The nanobody covered a largely helical surface of an HNH endonuclease from Clostridiaceae. Two separate stretches of the target chain formed this site, presenting leucine, isoleucine and tyrosine side chains among charged and polar ones.

Target sequence: MAQRSLRPCKQRGCKNLTRDITGYCLEHIHIYEERKAQRNKHYDKRIRYNKDKKYTKFYHSKEWERLREDILKTYNGIDIYSYYIENKIVIANTVHHIEEIKDNWDKRLDVDNLFPLSDVTHNNIHSLYSKDKKETQRLLVELLERFIKQFGISPLP

Starting nanobody: QVQLQESGGGSVQPGGSLTLSCAASGYTSSILMMGWFRQAPGKENEGVAAILVSGGLATYADSVKGRFTISRDNAKDTVYLRMNSLKPEDTAIYYCASALRGRVGGGPYDYWGQGTQVTVSS

Predicted complex (target, then binder):
């Protein structure tokens, strides 16, 4: 196999020669690795920040606030989980995404993906998601469908 | 068309253990979930534990977490409630209930057992 050409180290002021593909000698190869790592770190941080901003904007949007209020009204302000699991009538004050918007942005406004809960139940649901996300989502879908059928709920237009 | 039969109730001292069983028969293939509920004298019926039949996800009331365990025997259509570290406030009639995927009654669950008494006394 042909050996790479011997060339001056890319580091300014360095008099070493190198055959390395980066163009840095052994004394300065760390500079290449540091710049590469710093660019990757900057890219990752920017991506995360933009995703968080997108979700924050959504939850403050007029479109979401209107849908949230319509969902609560549609289900008569009832925490559907508490109704079935605890046999209690509890006032719902939040609307939970069964598939979270981080996992499926396209379903953020789908009525079938929206579940009315109290704040206490919402915390319990997040705990259940940690144990078994798919089974918890299946449970919520089944409870919602059962509630709609049981009380003759008309779907939102 | 689902019959539920509870067993395993009785009297124990505080700190004791009991295991309740609920055998389901009839059209059990449509059962979505099964739960345990209890009613103490002068109190409302309250949820204790529930299990989703398809995947076995279990949920518990805060008052029994860490002390009670709900489980299901896939082969026998039977749900168990293992109750450890029993307290006098656990004294109640315990009811098994089932909710069917397609059936809808007037309440949160479609079929209920007759109940089994659990008494925890000092």
């Amino acid at each position: 196999m042909a050996q790479r050409s011997l060339r001056p180290c890319k580091q300014r002021g360095c008099k070493n020669l190198t055959r390395d593909i980066t163009g840095y000698c052994l004394e300065h190869i760390h500079i290449y690795e540091e710049r590469k790592a710093q660019r990757n770190k900057h890219y990752d941080k920017r991506i995360r920040y933009n995703k968080d901003k997108k979700y924050t904007k959504f939850y403050h949007s007029k479109e979401w606030e209107r849908l949230r209020e319509d969902i609560l009204k549609t289900y008569n302000g009832i925490d559907i989980y508490s109704y079935y699991i605890e046999n209690k009538i509890v006032i719902a004050n939040t609307v939970h995404h069964i598939e979270e918007i981080k996992d499926n942005w396209d379903k953020r406004l789908d009525v079938d993906n929206l579940f009315p809960l109290s704040d206490v139940t919402h915390n319990n649901i997040h705990s259940l998601y940690s144990k078994d996300k798919k089974e918890t989502q299946r449970l919520l879908v089944e409870l919602l469908e059962r509630f709609i059928k049981q009380f003759g709920i008309s779907p939102l237009p | 068309q689902v019959q539920l039969q509870e067993s395993g109730g009785g009297s124990v001292q505080p700190g004791g253990s009991l295991t309740l069983s609920c055998a389901a028969s009839g059209y059990t293939s449509s059962i979505l979930m099964m739960g345990w509920f209890r009613q103490a004298p002068g109190k409302e019926n309250e949820g204790v534990a529930a299990i989703l039949v398809s995947g076995g996800l279990a949920t518990y009331a805060d008052s029994v977490k860490g002390r009670f365990t709900i489980s299901r025997d896939n082969a026998k259509d039977t749900v168990y409630l293992r109750m450890n570290s029993l307290k006098p406030e656990d004294t109640a009639i315990y009811y098994c209930a089932s909710a069917l995927r397609g059936r809808v009654g007037g309440g949160p669950y479609d079929y209920w057992g007759q109940g089994t008494q659990v008494t925890v006394s000092s």

All structures were computer models, and changes in binding were predicted from them rather than measured. Residues were numbered sequentially along each chain, without an antibody numbering scheme.

In the starting model, CDR1 and CDR2 lay against target residues that included I85, L139 and E142, while the framework met the target's E86 and N87. CDR3 made backbone hydrogen bonds to target R146 and Q150, and its R101 and D110 formed salt bridges with target E142 and R146, respectively. Each variant carried a substitution in the nanobody and was compared with its parent, the best design up to that point.

The CDR3 substitution D110→G made predicted binding much weaker. The aspartate had paired its negative charge with target R146, and glycine had no side chain to take its place. The variant could not be positioned reliably on the target, which suggested that the salt bridge helped anchor the loop. D110 was retained.

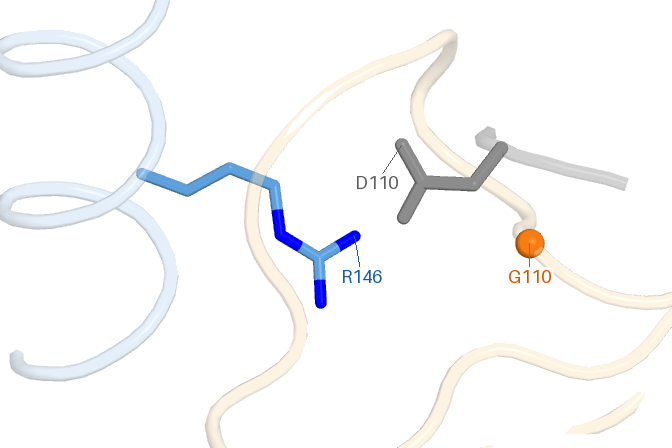
D110→G beside target R146, with the old side chain in gray, the new residue in orange and the target in blue. Dashes in these pictures mark polar contacts in a single prediction; some don't hold up in repeat predictions, and the text doesn't count them.

With A99→D, also in CDR3, predicted binding was far weaker, and alanine stayed. A99 had only grazed target R146. Although a carboxylate might seem suited to that neighbor, no dependable model of the complex emerged. The larger, charged group may have been crowded beside the existing salt bridge or repelled by the binder's own D110.

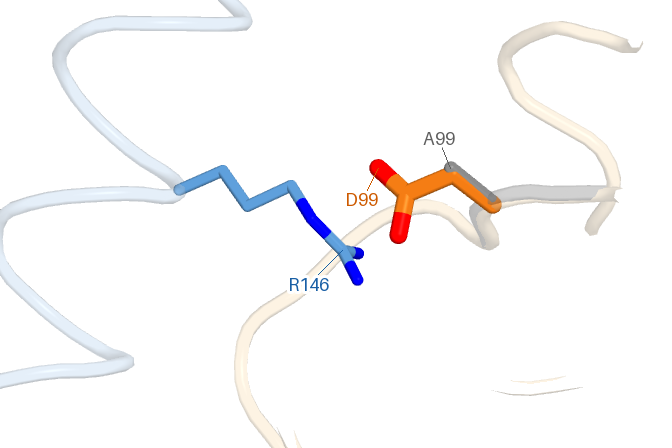
A99→D near target R146, with the variant laid onto the parent's pose.

D110→Y gave much weaker predicted binding and was discarded. Tyrosine can stack against arginine, but it lacked the charge that had paired with target R146, and the variant's placement was uncertain. Taken with the glycine result, this pointed to a need for the carboxylate that bulk could not meet.

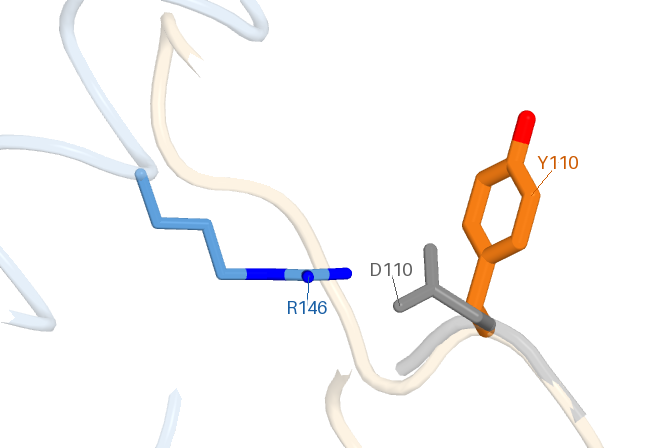
D110→Y and target R146, with the variant superimposed on the parent.

Predicted binding was far weaker after Y109→W in CDR3, so tyrosine was kept. It had made only glancing contact with target Y84, I85 and R146, too little to explain so large an effect, and the variant yielded no trustworthy arrangement. The broader indole ring possibly disturbed the loop between the binder's P108 and D110, both of which engaged the target.

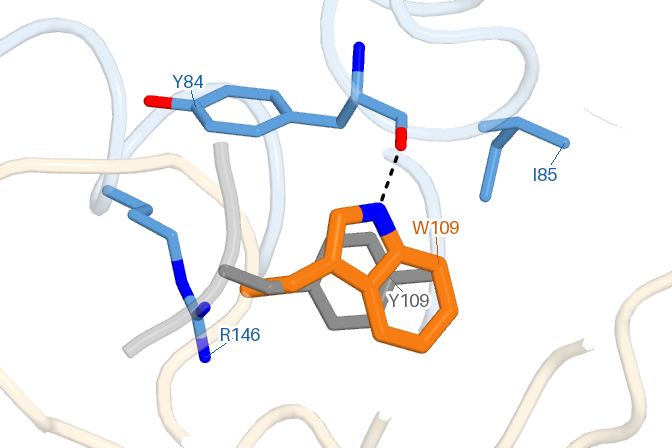
Y109→W with target Y84, I85 and R146.

Introducing G102→P into CDR3 led to much weaker predicted binding and was not pursued. The glycine had scarcely reached target K149, and the proline variant had no well-defined bound position. Because proline restricts the backbone, it may have prevented a turn needed to present the loop's hydrogen-bonding groups.

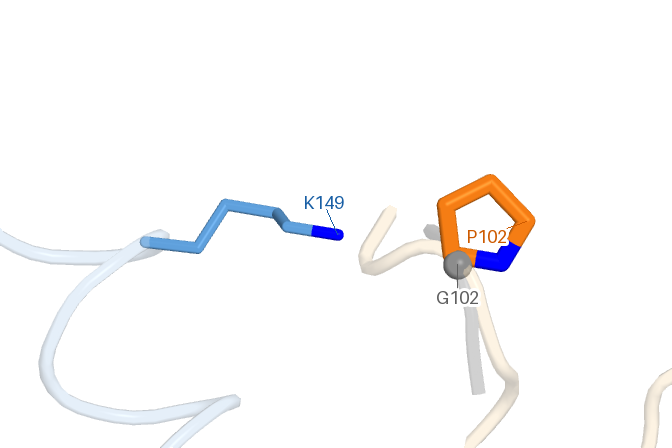
G102→P near target K149, overlaid on the parent's pose.

In CDR2, S54→N weakened predicted binding, and the parent was unchanged. Serine had sat at the margin of target E135 and R138. The longer amide may have fitted this space poorly, although the variant's model was too uncertain to show a cause.

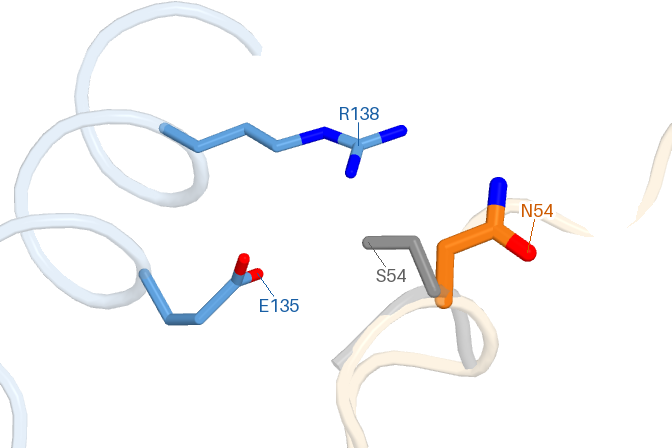
S54→N beside target E135 and R138.

The CDR2 substitution L52→Y made predicted binding stronger. Leucine had rested on target L139 alone, whereas tyrosine lay against E135, R138, L139 and E142 and formed a hydrogen bond to E142. A broad ring with a polar tip appeared well suited to this mixed face of the helix. Elsewhere, binder G107 gained a backbone hydrogen bond to target R146 and binder Y109 bonded to the backbone of target Y84, while binder M33 lost contact with target L143. This variant became the parent.

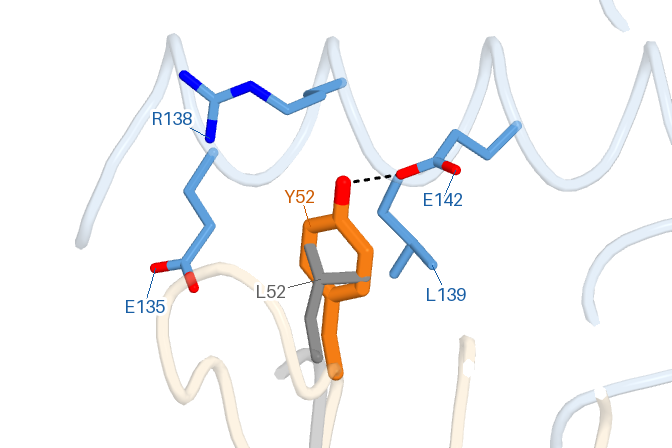
L52→Y with target E135, R138, L139 and E142.

At the same position, Y52→Q left predicted binding far weaker, and tyrosine was retained. Glutamine could in principle still hydrogen-bond to target E142, but no reliable complex was obtained. A flexible polar chain was probably a poor replacement for the ring's packing against target L139 and its charged neighbors.

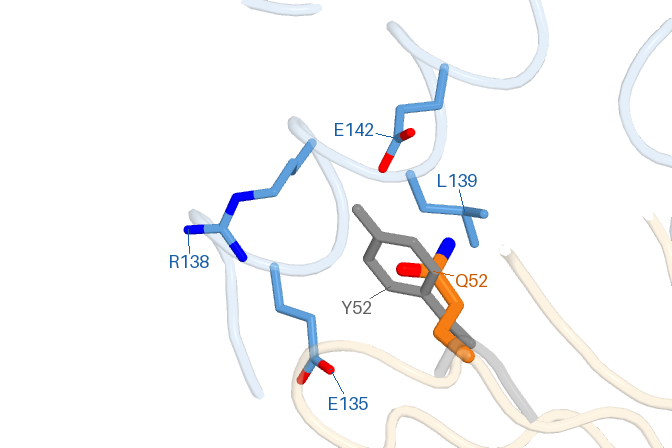
Y52→Q laid onto the parent's pose, with target E135, R138, L139 and E142.

Weaker predicted binding followed L100→G in CDR3, which was set aside. The backbone hydrogen bond from this position to target R146 survived. However, binder V104 came away from target K149 and Q150, and binder G107 lost its bond to R146, although binder G106 gained a backbone hydrogen bond to target Y83. The leucine thus seemed to help hold the rest of the loop in shape.

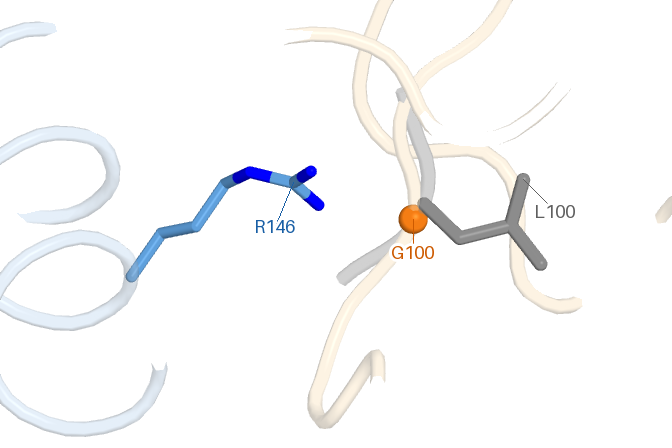
L100→G next to target R146.

With L32→F in CDR1, predicted binding was stronger. Leucine had packed only against target E142; phenylalanine kept that contact and extended to L143 and R146. The ring probably covered the hydrophobic L143 together with the aliphatic stems of the charged residues, outweighing the loss of the hydrogen bond from binder G107 to target R146. F32 was carried forward with Y52.

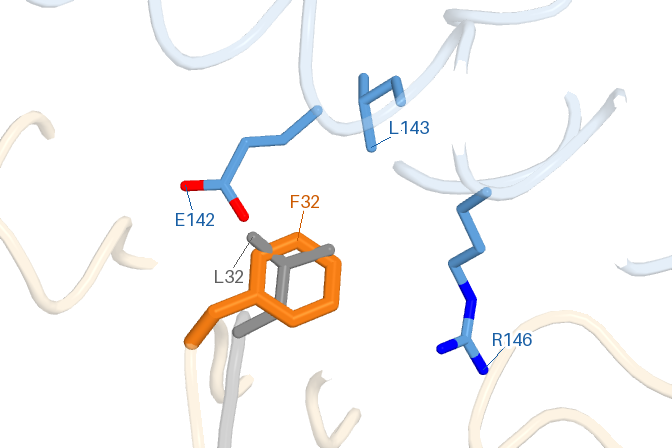
L32→F with target E142, L143 and R146.

F32→V produced much weaker predicted binding and was rejected. The short, branched valine still met target E142 but no longer reached L143 or R146, and binder Y52 lost its hydrogen bond to E142. Hydrophobic character apparently had to come with enough reach at this position.

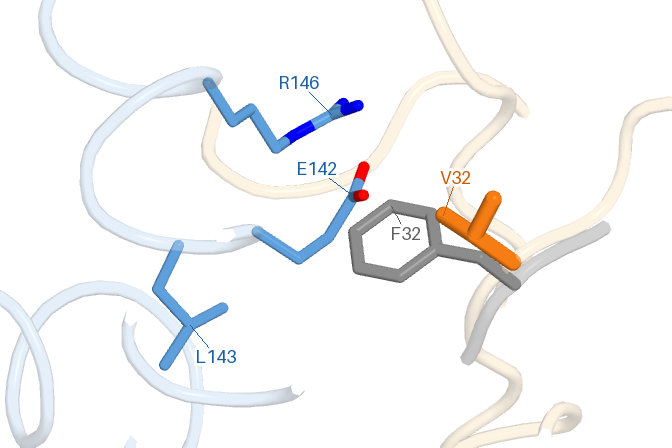
F32→V beside target E142, L143 and R146.

The neighboring CDR1 substitution M33→L strengthened predicted binding. Both side chains packed against target I85, so the contacts did not account for the difference. Leucine, being less flexible than methionine, may have filled the same hydrophobic space at a lower conformational cost. The parent now carried L32→F + M33→L + L52→Y.

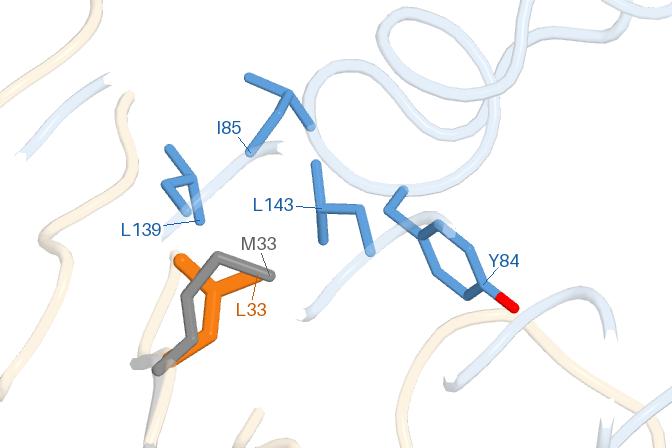
M33→L with target Y84, I85, L139 and L143.

When D110→G was applied to this parent, predicted binding was again much weaker. Removing the partner of target R146 once more left the complex without a reliable geometry. The gains in CDR1 and CDR2 seemingly could not replace the salt bridge, and aspartate was kept.

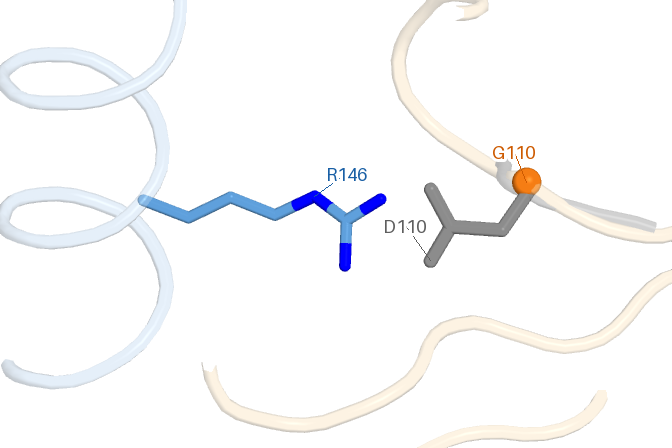
D110→G alongside target R146.

Exchanging isomers through L33→I resulted in weaker predicted binding, so leucine remained. The contact with target I85 gave way to one with L139. Since methionine and leucine had both reached I85, isoleucine's branching near the backbone probably directed its bulk to a less useful place.

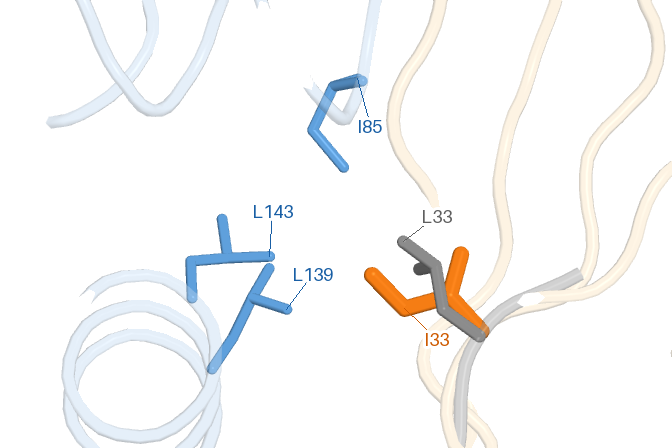
L33→I with target I85, L139 and L143.

Predicted binding was essentially unchanged by R103→Y in CDR3, and the substitution was not adopted. Arginine and tyrosine each made a backbone hydrogen bond to target R146. An interaction carried by the main chain plausibly explained why such different side chains were tolerated.

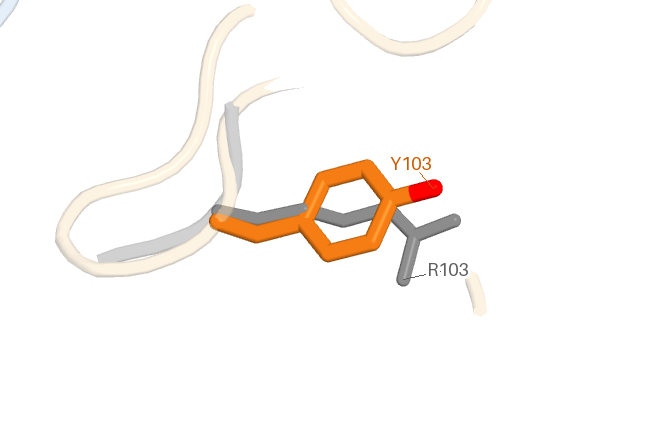
R103→Y, with no target residue near enough to be drawn.

G55→R in CDR2 left predicted binding about the same, and glycine was retained. Where glycine had only brushed target E135, arginine packed against it and formed a salt bridge. Meanwhile, the framework lost the hydrogen bond from N45 to target N87 and the main-chain bond from G47 to target E86. The local gain may have been offset by these losses.

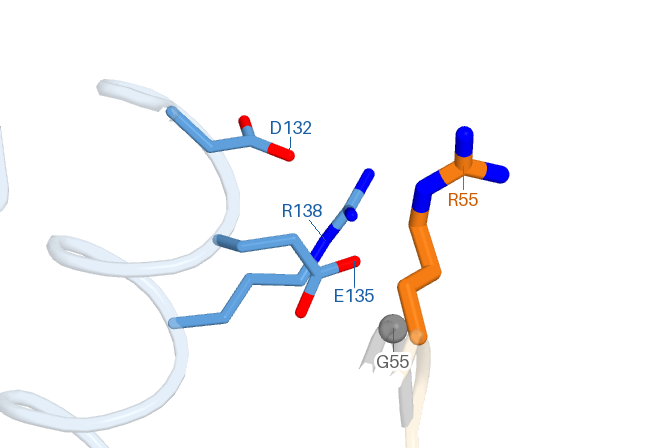
G55→R with target D132, E135 and R138.

The CDR3 variant G102→F showed weaker predicted binding and was dropped. Phenylalanine, like glycine, hardly touched target K149, and binder G107 regained its backbone hydrogen bond to target R146, so the contacts offered no clear cause. Together with the proline result, this suggested that the loop benefited from glycine's backbone freedom.

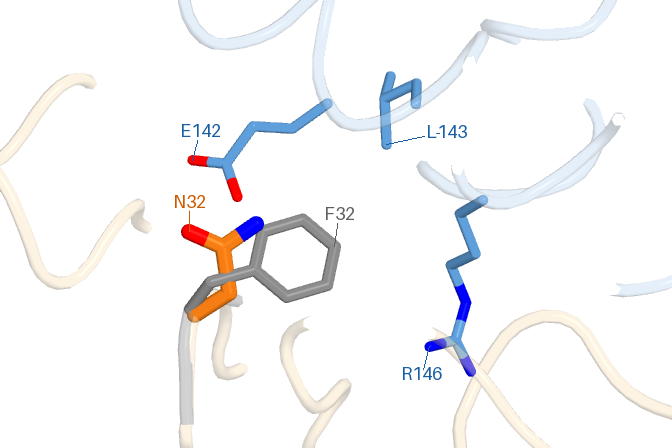
G102→F near target K149.

Correction of order: this variant's figure and the preceding variant follow below.

Replacing the CDR1 ring through F32→N made predicted binding far weaker, and phenylalanine stayed. The small polar amide was unlikely to reproduce the packing across target E142, L143 and R146, and the variant could not be placed with confidence. With the leucine and valine results, this implied a preference for a large nonpolar side chain.

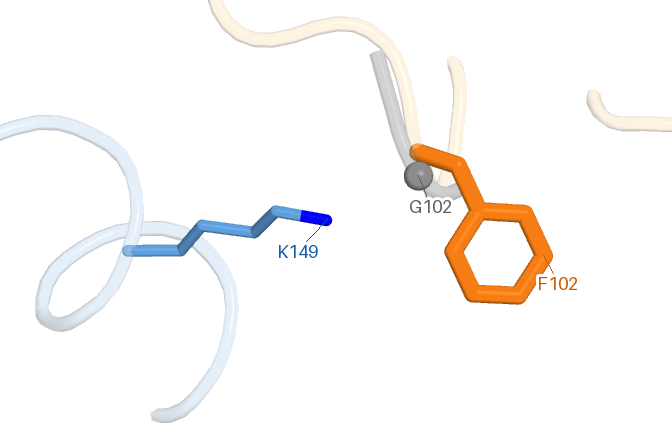
G102→F near target K149.

The best design combined L32→F + M33→L + L52→Y, and its predicted binding was much stronger than that of the starting nanobody, with a confidently modelled interface.

Final nanobody: QVQLQESGGGSVQPGGSLTLSCAASGYTSSIFLMGWFRQAPGKENEGVAAIYVSGGLATYADSVKGRFTISRDNAKDTVYLRMNSLKPEDTAIYYCASALRGRVGGGPYDYWGQGTQVTVSS

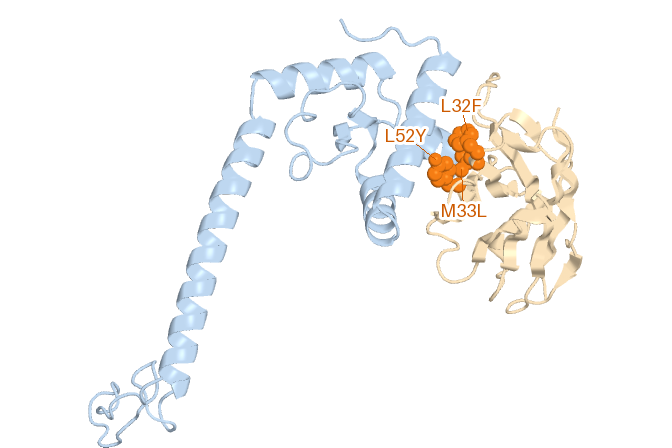
The final complex, with the target in pale blue, the nanobody in pale orange and the side chains that differ from the start as orange spheres.

Overall, the predictions favored broad aromatic side chains against the target helix running from E135 to R146. Phenylalanine at binder position 32 spanned target E142, L143 and R146, and tyrosine at position 52 combined packing around target L139 with a hydrogen bond to E142. Leucine at position 33 suited target I85 better than methionine or isoleucine did. In CDR3, the models favored aspartate at position 110 opposite target R146, along with A99, L100, G102 and Y109, which probably supported the loop's backbone hydrogen bonds to target R146 and Q150.

The predictions argued against smaller side chains at binder positions 32 and 52, asparagine at 54, loss of the charge at 110, and substitutions likely to crowd, stiffen or loosen CDR3. An added salt bridge to target E135 brought no predicted advantage when the framework's hydrogen bonds to target E86 and N87 were lost with it.